Antibody Fv design against a putative transcriptional regulator

The target is a DNA-binding protein and putative transcriptional regulator from Alphaproteobacteria, possibly a single domain of it.

Target sequence (residues written without a prefix): MTDFGQRLIQAAQEAVAIARGEAEAGSYVLHRPLVIDMRAIREALGLTQDAFAARYRVPLETVRNLEQGRAQPDPAMQAYLTVISREPEIVRRVLETA

Starting Fv (heavy chain H:, light chain L:, each numbered sequentially): VH: EVQLVESGGGLVQPGGSLRLSCAASGFTSSIGLTHWVRQAPGKGLEWVASIGALEDATYYADSVKGRFTISADTSKNTAYLQMNSLRAEDTAVYYCARTAFSIYRSEELHMAYWGQGTLVTVSS VL: DIQMTQSPSSLSASVGDRVTITCRASQSIDNYLAWYQQKPGKAPKLLIYSASSLQSGVPSRFSGSRSGTDFTLTISSLQPEDFATYYCQQRYDSLSGYTFGQGTKVEIK

Predicted structure:
Amino acid sequence: MTDFGQRLIQAAQEAVAIARGEAEAGSYVLHRPLVIDMRAIREALGLTQDAFAARYRVPLETVRNLEQGRAQPDPAMQAYLTVISREPEIVRRVLETA
Amino acid sequence: EVQLVESGGGLVQPGGSLRLSCAASGFTSSIGLTHWVRQAPGKGLEWVASIGALEDATYYADSVKGRFTISADTSKNTAYLQMNSLRAEDTAVYYCARTAFSIYRSEELHMAYWGQGTLVTVSS
Amino acid sequence: DIQMTQSPSSLSASVGDRVTITCRASQSIDNYLAWYQQKPGKAPKLLIYSASSLQSGVPSRFSGSRSGTDFTLTISSLQPEDFATYYCQQRYDSLSGYTFGQGTKVEIK
């Protein structure tokens, strides 16, 4: 994903959030970019970075880079993180079943 | 409307056991951290234990490790605190607290929702 | 676990006074600090999150700030309903616990 492409995806996500009423209209552009926060999902599950990486098969360095802001999640990663946040046990079971 | 209701407190002798429950309602997301926080009479707040959305994602304060077990039943939207080997210093009001959850902002994962508390008295 | 050293343990103040309460973390916790207000017989109420962000419904006379590992809660003009005990709390990560400061009781002078 190019930097330009990532910025376009972020703008579209903000527009979707505004249309759904998830963002406060007067401040949304300046204060709350609607990029999925890896740490929010990981901590809500109660997992350490190592445990999350192992359980959901995301490279540990990727988890660290996303949480430190050294990388942005691409659309596939954002979709995967969204699915994990909604159905964490189902995803875990599917990944364990070979 | 979001509500957290604790129950199961009471009087128990030292060495005894008690199980606290925290019933949640009005939450739209099943994930988030659930915490037990206690407050001894006339004292400050003390974090006791936390559980994430996954059964094995449990964390304990050193003062209760090995004696207390936090768990959850997602089908009942209820968290539990099993307290064994109770001591006089465990006497406190026990609060259940839960995080607000946002997949966009991890800094909002703080104890935004609190129950009314349930009193545990450990006395002979 | 990360230690939170809160001061003072109590203070007396009059309506209209500016009140300042300080917390120091034993290590860096970035902005992962919250302030709570608790009145007798009630559950704590969240005032400030992320060191300086006001929770919805909290009056603007409350503010929070950070300088390194030092955090400050300020009440710019104390009101009668502000007499309570205040706690800071770190939430850096789950392995560090979710430790509270010892509390600061704000009493009527």

Every structure and outcome here is a model's prediction about the interface, and none is a laboratory measurement.

Round 1. The change is H:F101V in CDR-H3, where the phenylalanine rests against target Ala40, Ile41 and Ala44. Following it, the target is predicted to be bound far better than by the starting design, and the variant becomes the parent sequence. The valine makes no consistent contact, but the Fv shifts. H:Ala53 gives up its backbone hydrogen bonds to Ala44 and Leu45, while H:Ser30 reaches Pro88, H:Ile31 reaches Leu45 and H:Leu109 reaches Ala44. The bulky ring may have kept the surrounding loops from settling against this helix.

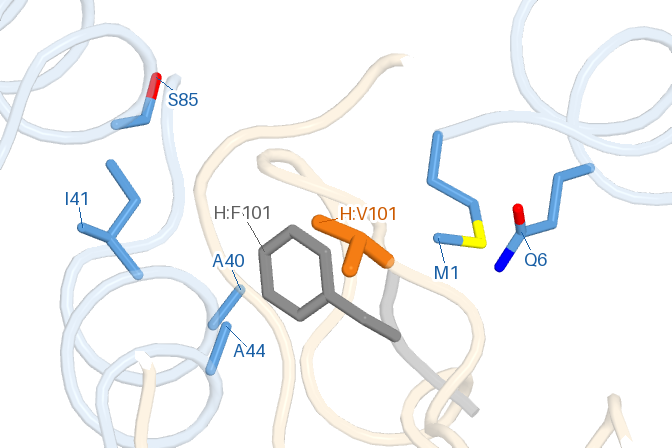
H:F101V with the old side chain in gray, the new one in orange and target residues, including Ala40, Ile41 and Ala44, in blue. The close-ups each come from a single predicted structure, whose polar contacts are dashed; a bond that most other predictions lack is treated as absent in the text.

Round 2. H:S102N replaces the next CDR-H3 residue, a serine that only grazes Ala40. The change appears beneficial to predicted binding and is carried forward. The asparagine just brushes Tyr28 and Ala40, and the Fv moves again: H:Val101 now meets Ala44, L:Asp93 leaves the like-charged Glu43, and H:Ser30 slips off Pro88. The gain may come from this repositioning, since the asparagine's own contacts explain little.

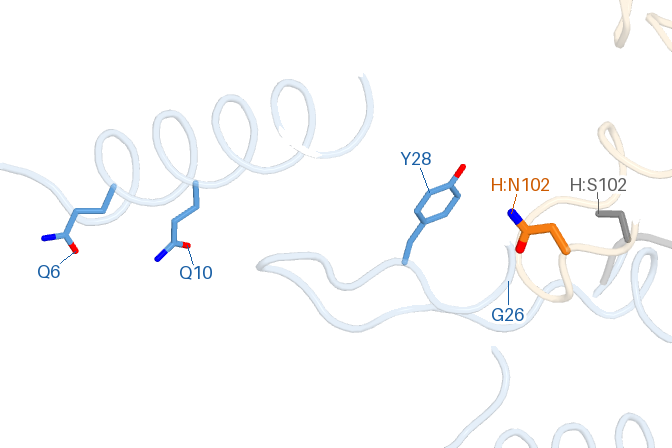
H:S102N with target Gln6, Gln10, Gly26 and Tyr28.

Round 3. H:A57N alters a CDR-H2 alanine lying against Gly46, in the target loop that follows the Ala44 helix. The computed verdict is neutral for binding, so the parent sequence stays. The asparagine keeps Gly46 and adds Leu47, which suggests there is room for a longer side chain but little reward for this one.

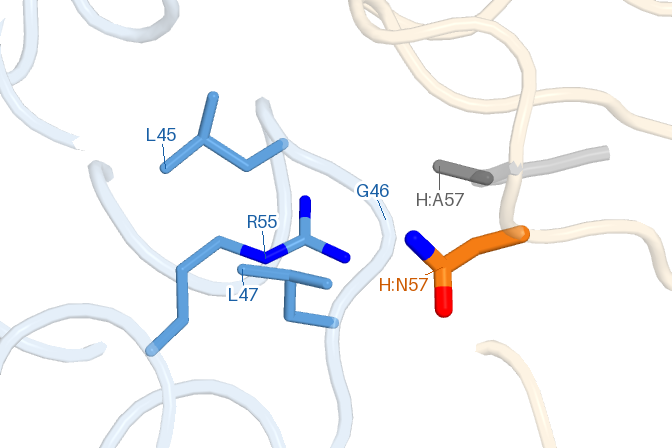
H:A57N beside target Leu45, Gly46, Leu47 and Arg55.

Round 4. H:T99E and H:L109M come together in CDR-H3. The threonine has no consistent target contact, and the leucine covers Ala40, Glu43 and Ala44. Following these changes, the target is expected to be bound better than by the parent sequence, and both are kept. The methionine covers the same residues, and the glutamate only skims Ala44. In the light chain, L:Arg91 and L:Ser94 gain hydrogen bonds to Glu43, although L:Asp93 returns to its vicinity. Better engagement of Glu43 is a plausible cause, but neither change can be credited alone.

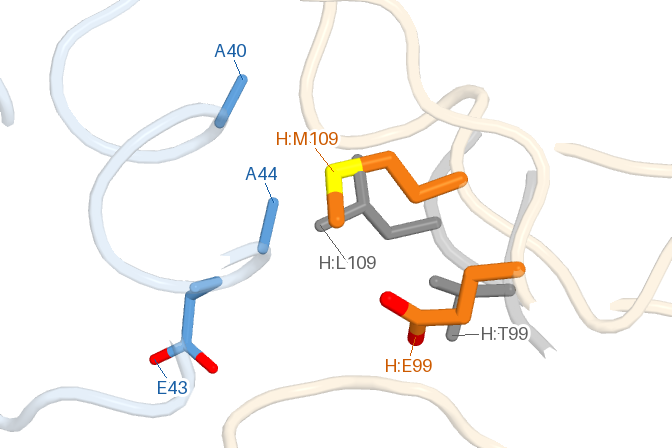
H:T99E and H:L109M with target Ala40, Glu43 and Ala44.

Round 5. H:A57N is tried on the updated parent sequence, where the alanine still sits on Gly46. It appears inconsequential for predicted binding and is not kept. This time the asparagine hydrogen-bonds to the Leu45 backbone and leans on Leu47. The new bond may simply replace one that the amide would otherwise make with water.

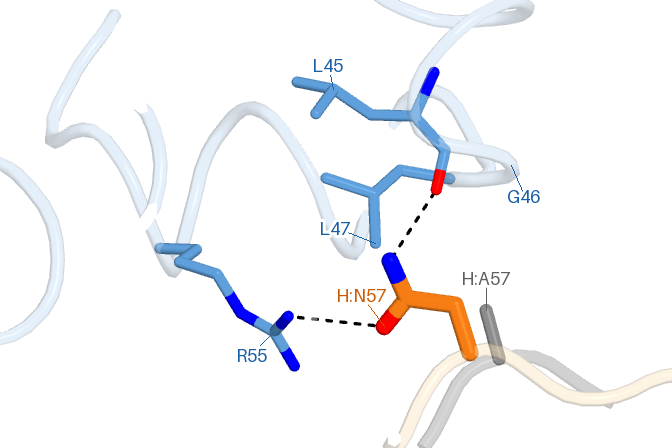
H:A57N near target Leu45, Gly46, Leu47 and Arg55.

Round 6. H:L33R in CDR-H1 is paired with L:S94H in CDR-L3. The leucine lightly touches the stretch from Glu43 to Gly46, and the serine hydrogen-bonds to Glu43, both directly and through a backbone group. The modelled verdict is destabilizing for binding, and the pair is dropped. The arginine forms a salt bridge and a hydrogen bond with Glu43, but the histidine abandons that residue for Thr48. H:Ile31, H:Leu54 and H:Val101 each lose a nonpolar contact, while H:Ser30 and H:Ala53 gain hydrogen bonds. The losses seem to outweigh the gains, though either change could be responsible.

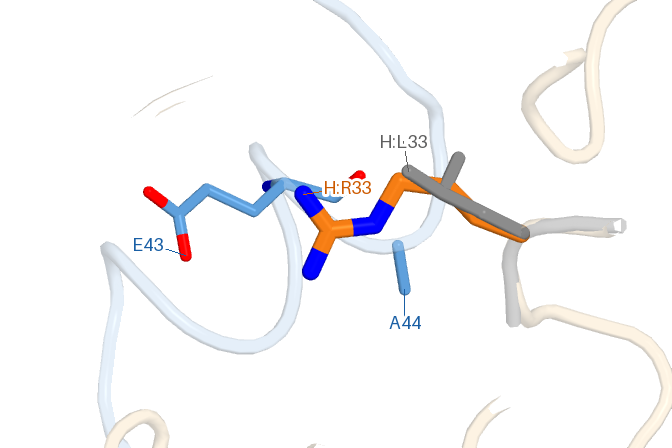
H:L33R with target Glu43 and Ala44, the old binder laid onto the new pose.

Round 7. H:S106D replaces a CDR-H3 serine that hydrogen-bonds to Asp37, directly and through a backbone group, and fits against Arg39 and Ala40. Following it, the target is predicted to be bound far worse than by the parent sequence, which stays. Of those contacts only the backbone bond survives, and H:Tyr104 comes away from Val35. A carboxylate probably repels Asp37 and, unlike the hydroxyl, cannot donate a hydrogen bond to it.

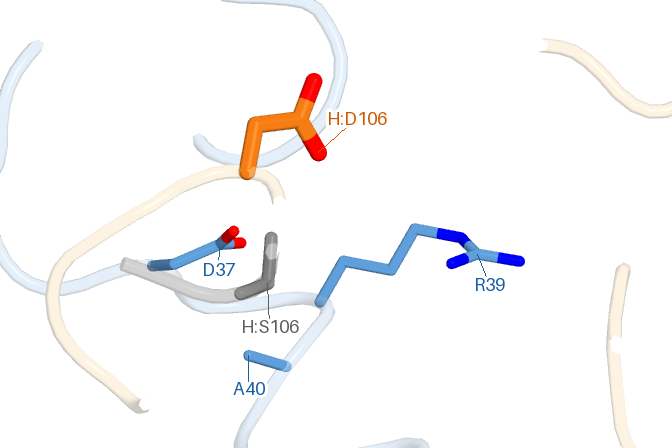
H:S106D with target Asp37, Arg39 and Ala40.

Round 8. H:L33T accompanies H:Y104T. The leucine skirts Glu43 through Gly46, while the CDR-H3 tyrosine spreads over Leu34, Val35 and Ile36. The pair appears strongly detrimental to predicted binding and is discarded. H:Thr33 remains marginal, and H:Thr104 reaches only Leu34. Uncovering most of this hydrophobic stretch is the likelier cause, although the changes are not tested separately.

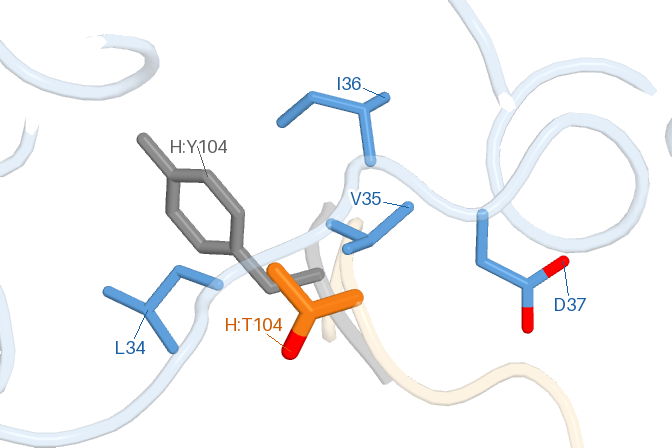
H:Y104T with target Leu34, Val35, Ile36 and Asp37.

Round 9. H:L54R puts a charge in CDR-H2, where the leucine contacts Arg55, Pro88 and Glu89. The computed verdict is neutral for binding, and the parent sequence is unchanged. The arginine makes a salt bridge with Glu89 but also lies near target Arg55 and Arg92. On this patch of mixed charge, attraction and repulsion may roughly cancel.

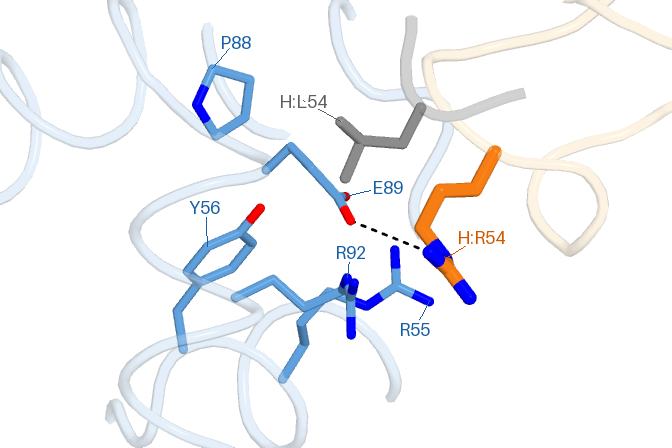
H:L54R among target Arg55, Pro88, Glu89 and Arg92.

Round 10. L:S94P alone replaces the serine that hydrogen-bonds to Glu43. Following it, the target is expected to be bound worse than by the parent sequence, so it is set aside. The proline still touches Glu43 but makes neither hydrogen bond, and H:Val101 loses Ala44. Proline has no hydroxyl or backbone NH to donate, which probably accounts for the decline. The histidine in round 6 lost the same bonds.

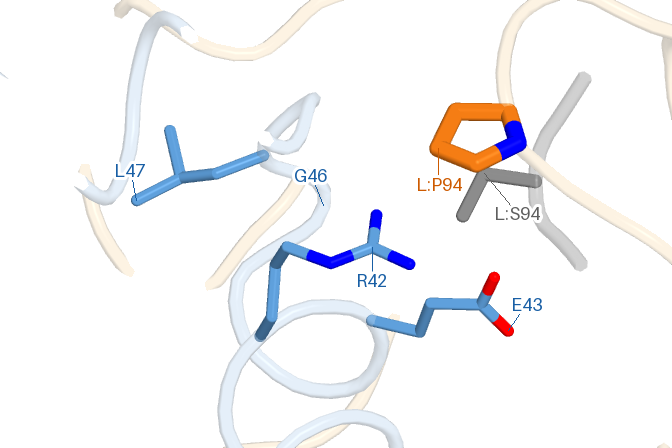
L:S94P with target Arg42, Glu43, Gly46 and Leu47.

Round 11. The changes are H:A57N, H:M109L, and the CDR-L1 pair L:D30G and L:Y32R. Beforehand, H:Ala57 sits on Gly46, H:Met109 covers Ala40, Glu43 and Ala44, L:Asp30 has no consistent contact, and L:Tyr32 lies against Arg39 and hydrogen-bonds to it. The set appears beneficial to predicted binding, and all four enter the parent sequence. H:Asn57 rests on Leu47, the restored H:Leu109 touches Glu43 and Ala44, and L:Gly30 stays clear of the target. L:Arg32 keeps contact with Arg39 but trades the hydrogen bond for a like-charge pairing. These contacts do not explain the improvement, and no single change can claim it.

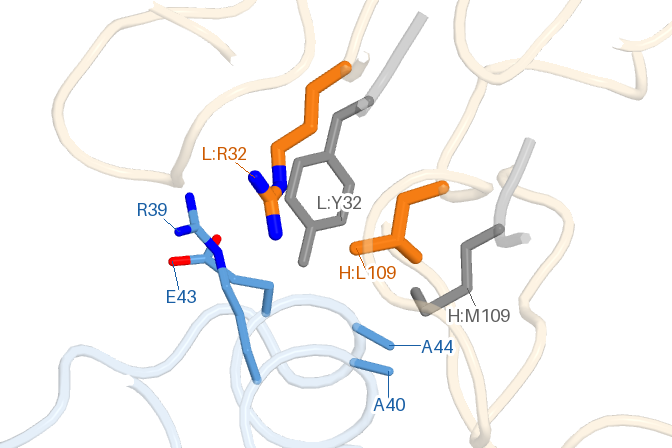
H:M109L and L:Y32R with target Arg39, Ala40, Glu43 and Ala44.

Round 12. H:E99I and L:D93S remove two acidic residues, a glutamate that skims Ala44 and a CDR-L3 aspartate near Glu43. The modelled verdict is strongly destabilizing for binding, and neither is kept. The isoleucine settles against Ala44 and the like-charge pairing disappears, both of which look favorable in isolation. However, L:Arg91 loses its bond to the Glu43 backbone, and CDR-H1 rearranges, with H:Ser30 leaving Arg86 and Pro88 as other contacts form. One or both acids may help position the loops. The L:Arg91 bond first appeared in the round that introduced H:Glu99.

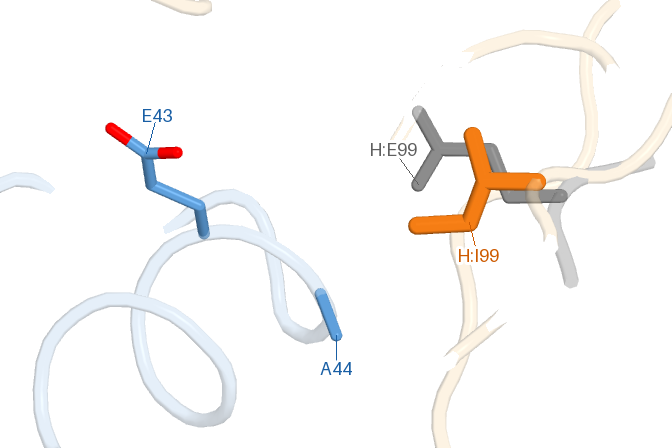
H:E99I with target Glu43 and Ala44.

Round 13. H:S106N replaces the serine that bonds to Asp37 and touches Arg39 and Ala40. Following it, the target is predicted to be bound about as well as by the parent sequence, which is retained. The asparagine preserves both hydrogen bonds and the neighboring contacts. It is close to aspartate in shape, so the contrast with round 7 points to charge and hydrogen-bond donation as the difference.

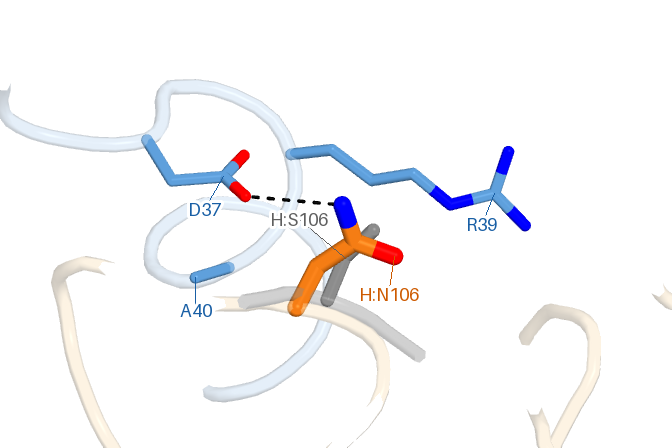
H:S106N with target Asp37, Arg39 and Ala40.

Round 14. H:L54I and L:S94T are both conservative changes. The leucine contacts Arg55, Pro88 and Glu89, and the serine bonds to Glu43. Together they appear inconsequential for predicted binding and are not carried forward. The isoleucine exchanges the leucine's partners for Arg92, while the threonine keeps both Glu43 bonds and adds Gly46. This fits a permissive H:54 and a preference for a hydroxyl at L:94, although opposing effects could be cancelling.

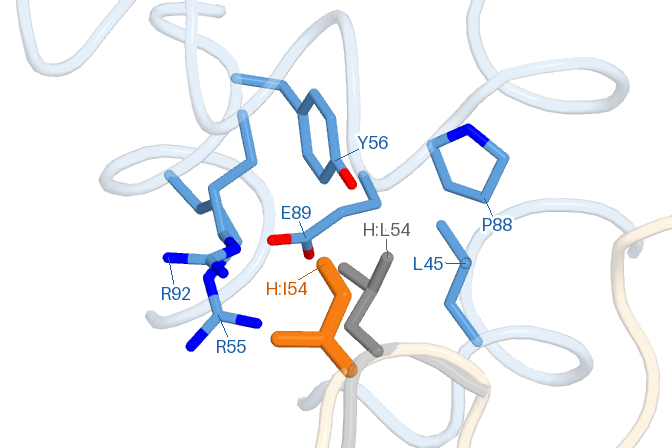
H:L54I with target Arg55, Pro88, Glu89 and Arg92.

Round 15. H:S106R places a positive charge where the serine bonds to Asp37 and nestles against Arg39 and Ala40. The computed verdict is destabilizing for binding, so the serine stays. The arginine keeps the backbone bond and forms a salt bridge with Asp37, but contact with Arg39 and Ala40 goes, as does one L:Ser94 bond to Glu43. The side chain is probably too long for the site, despite its complementary charge.

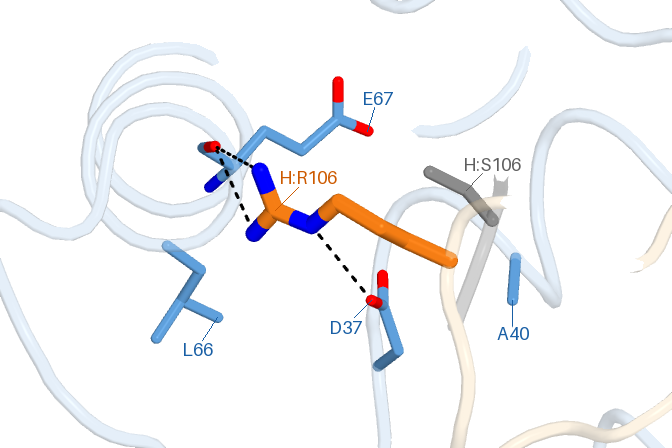
H:S106R with target Asp37, Ala40, Leu66 and Glu67, the old binder laid onto the new pose.

Round 16. H:Y104A and H:S106T alter the tyrosine covering Leu34 through Ile36 and the serine bonded to Asp37. Following these changes, the target is expected to be bound far worse than by the parent sequence, and both are discarded. The alanine reaches only Leu34. The threonine merely grazes Asp37 and makes neither hydrogen bond, perhaps because its branch fits poorly or because the loop has lost the tyrosine's support. Contacts also drop away in CDR-H1 and CDR-H2, and the cost cannot be divided between the two changes.

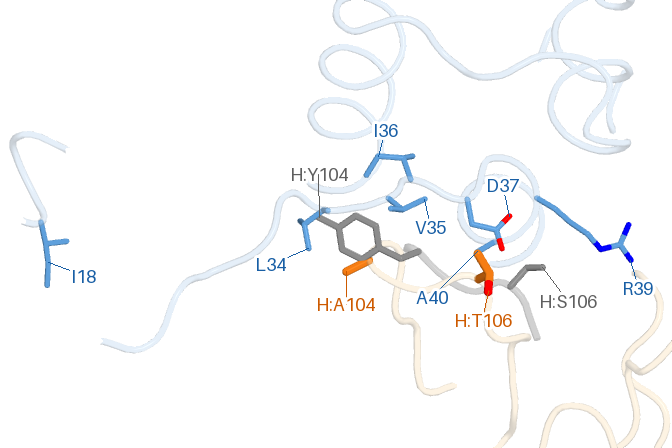
H:Y104A and H:S106T with target Leu34 through Asp37, Arg39 and Ala40.

Round 17. L:Y92Q replaces a CDR-L3 tyrosine whose backbone hydrogen-bonds to Arg39. It appears inconsequential for predicted binding, and the parent sequence stands. The glutamine keeps that bond, as expected for a main-chain contact. Nearby, L:Ser94 loses one bond to Glu43 and L:Asp93 moves away from the same residue, effects that may offset each other.

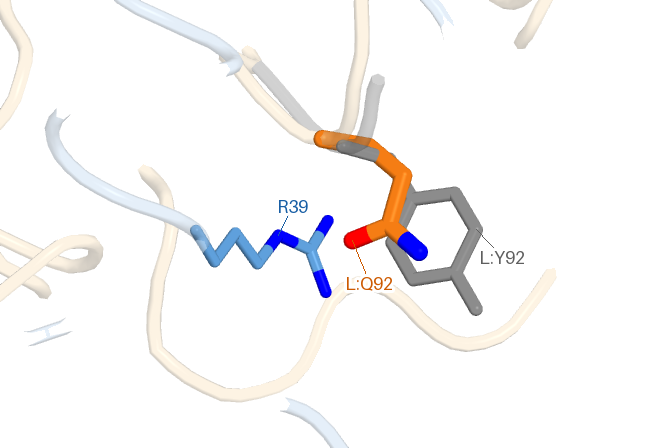
L:Y92Q with target Arg39.

The best design overall is the parent sequence from round 11, carrying H:A57N, H:T99E, H:F101V, H:S102N, L:D30G and L:Y32R. It is predicted to bind far better than the starting design, and its interface is modelled with confidence.

Final Fv: VH: EVQLVESGGGLVQPGGSLRLSCAASGFTSSIGLTHWVRQAPGKGLEWVASIGALEDNTYYADSVKGRFTISADTSKNTAYLQMNSLRAEDTAVYYCAREAVNIYRSEELHMAYWGQGTLVTVSS VL: DIQMTQSPSSLSASVGDRVTITCRASQSIGNRLAWYQQKPGKAPKLLIYSASSLQSGVPSRFSGSRSGTDFTLTISSLQPEDFATYYCQQRYDSLSGYTFGQGTKVEIK

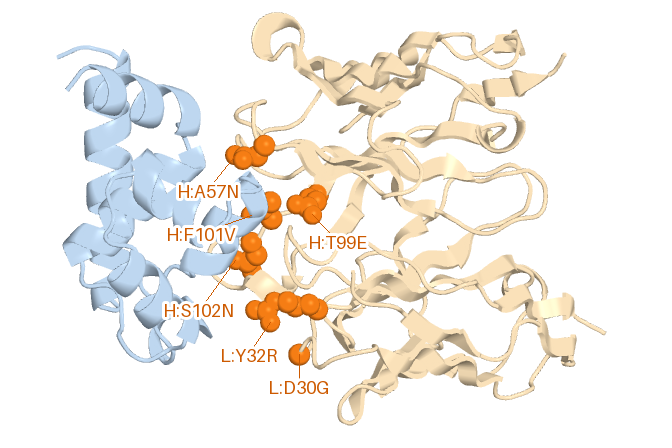
The final complex, with the target in pale blue, the binder in pale orange and side chains that differ from the start as orange spheres.

The predictions favor a binder that follows the target from Leu34 to Thr48 and also reaches Arg55 and the area around Pro88. The hydrophobic stretch from Leu34 to Ile36 is covered by H:Ile103 and H:Tyr104. A large side chain seems preferable at H:104, although both smaller ones were tried alongside other changes. Asp37 favors a compact, neutral hydrogen-bond donor at H:106, either serine or asparagine. Around Ala44, the models prefer valine to phenylalanine at H:101 and asparagine to serine at H:102, with H:Ile31 and H:Leu109 supplying nonpolar contact and H:Gly32 a backbone bond. Glu43 is held by L:Arg91 and a small hydroxyl residue at L:94. At the edge, H:Tyr59 bonds to the Gly46 backbone and H:Asp56 pairs with Arg55, though neither was varied. H:54, H:57 and L:92 tolerate the replacements tried.

The predictions argue against aspartate or arginine at H:106, proline at L:94, and replacing H:Glu99 and L:Asp93 together. They also give little reason to pursue salt bridges for their own sake, since none of the variants that added one at H:33, H:54 or H:106 improves modelled binding.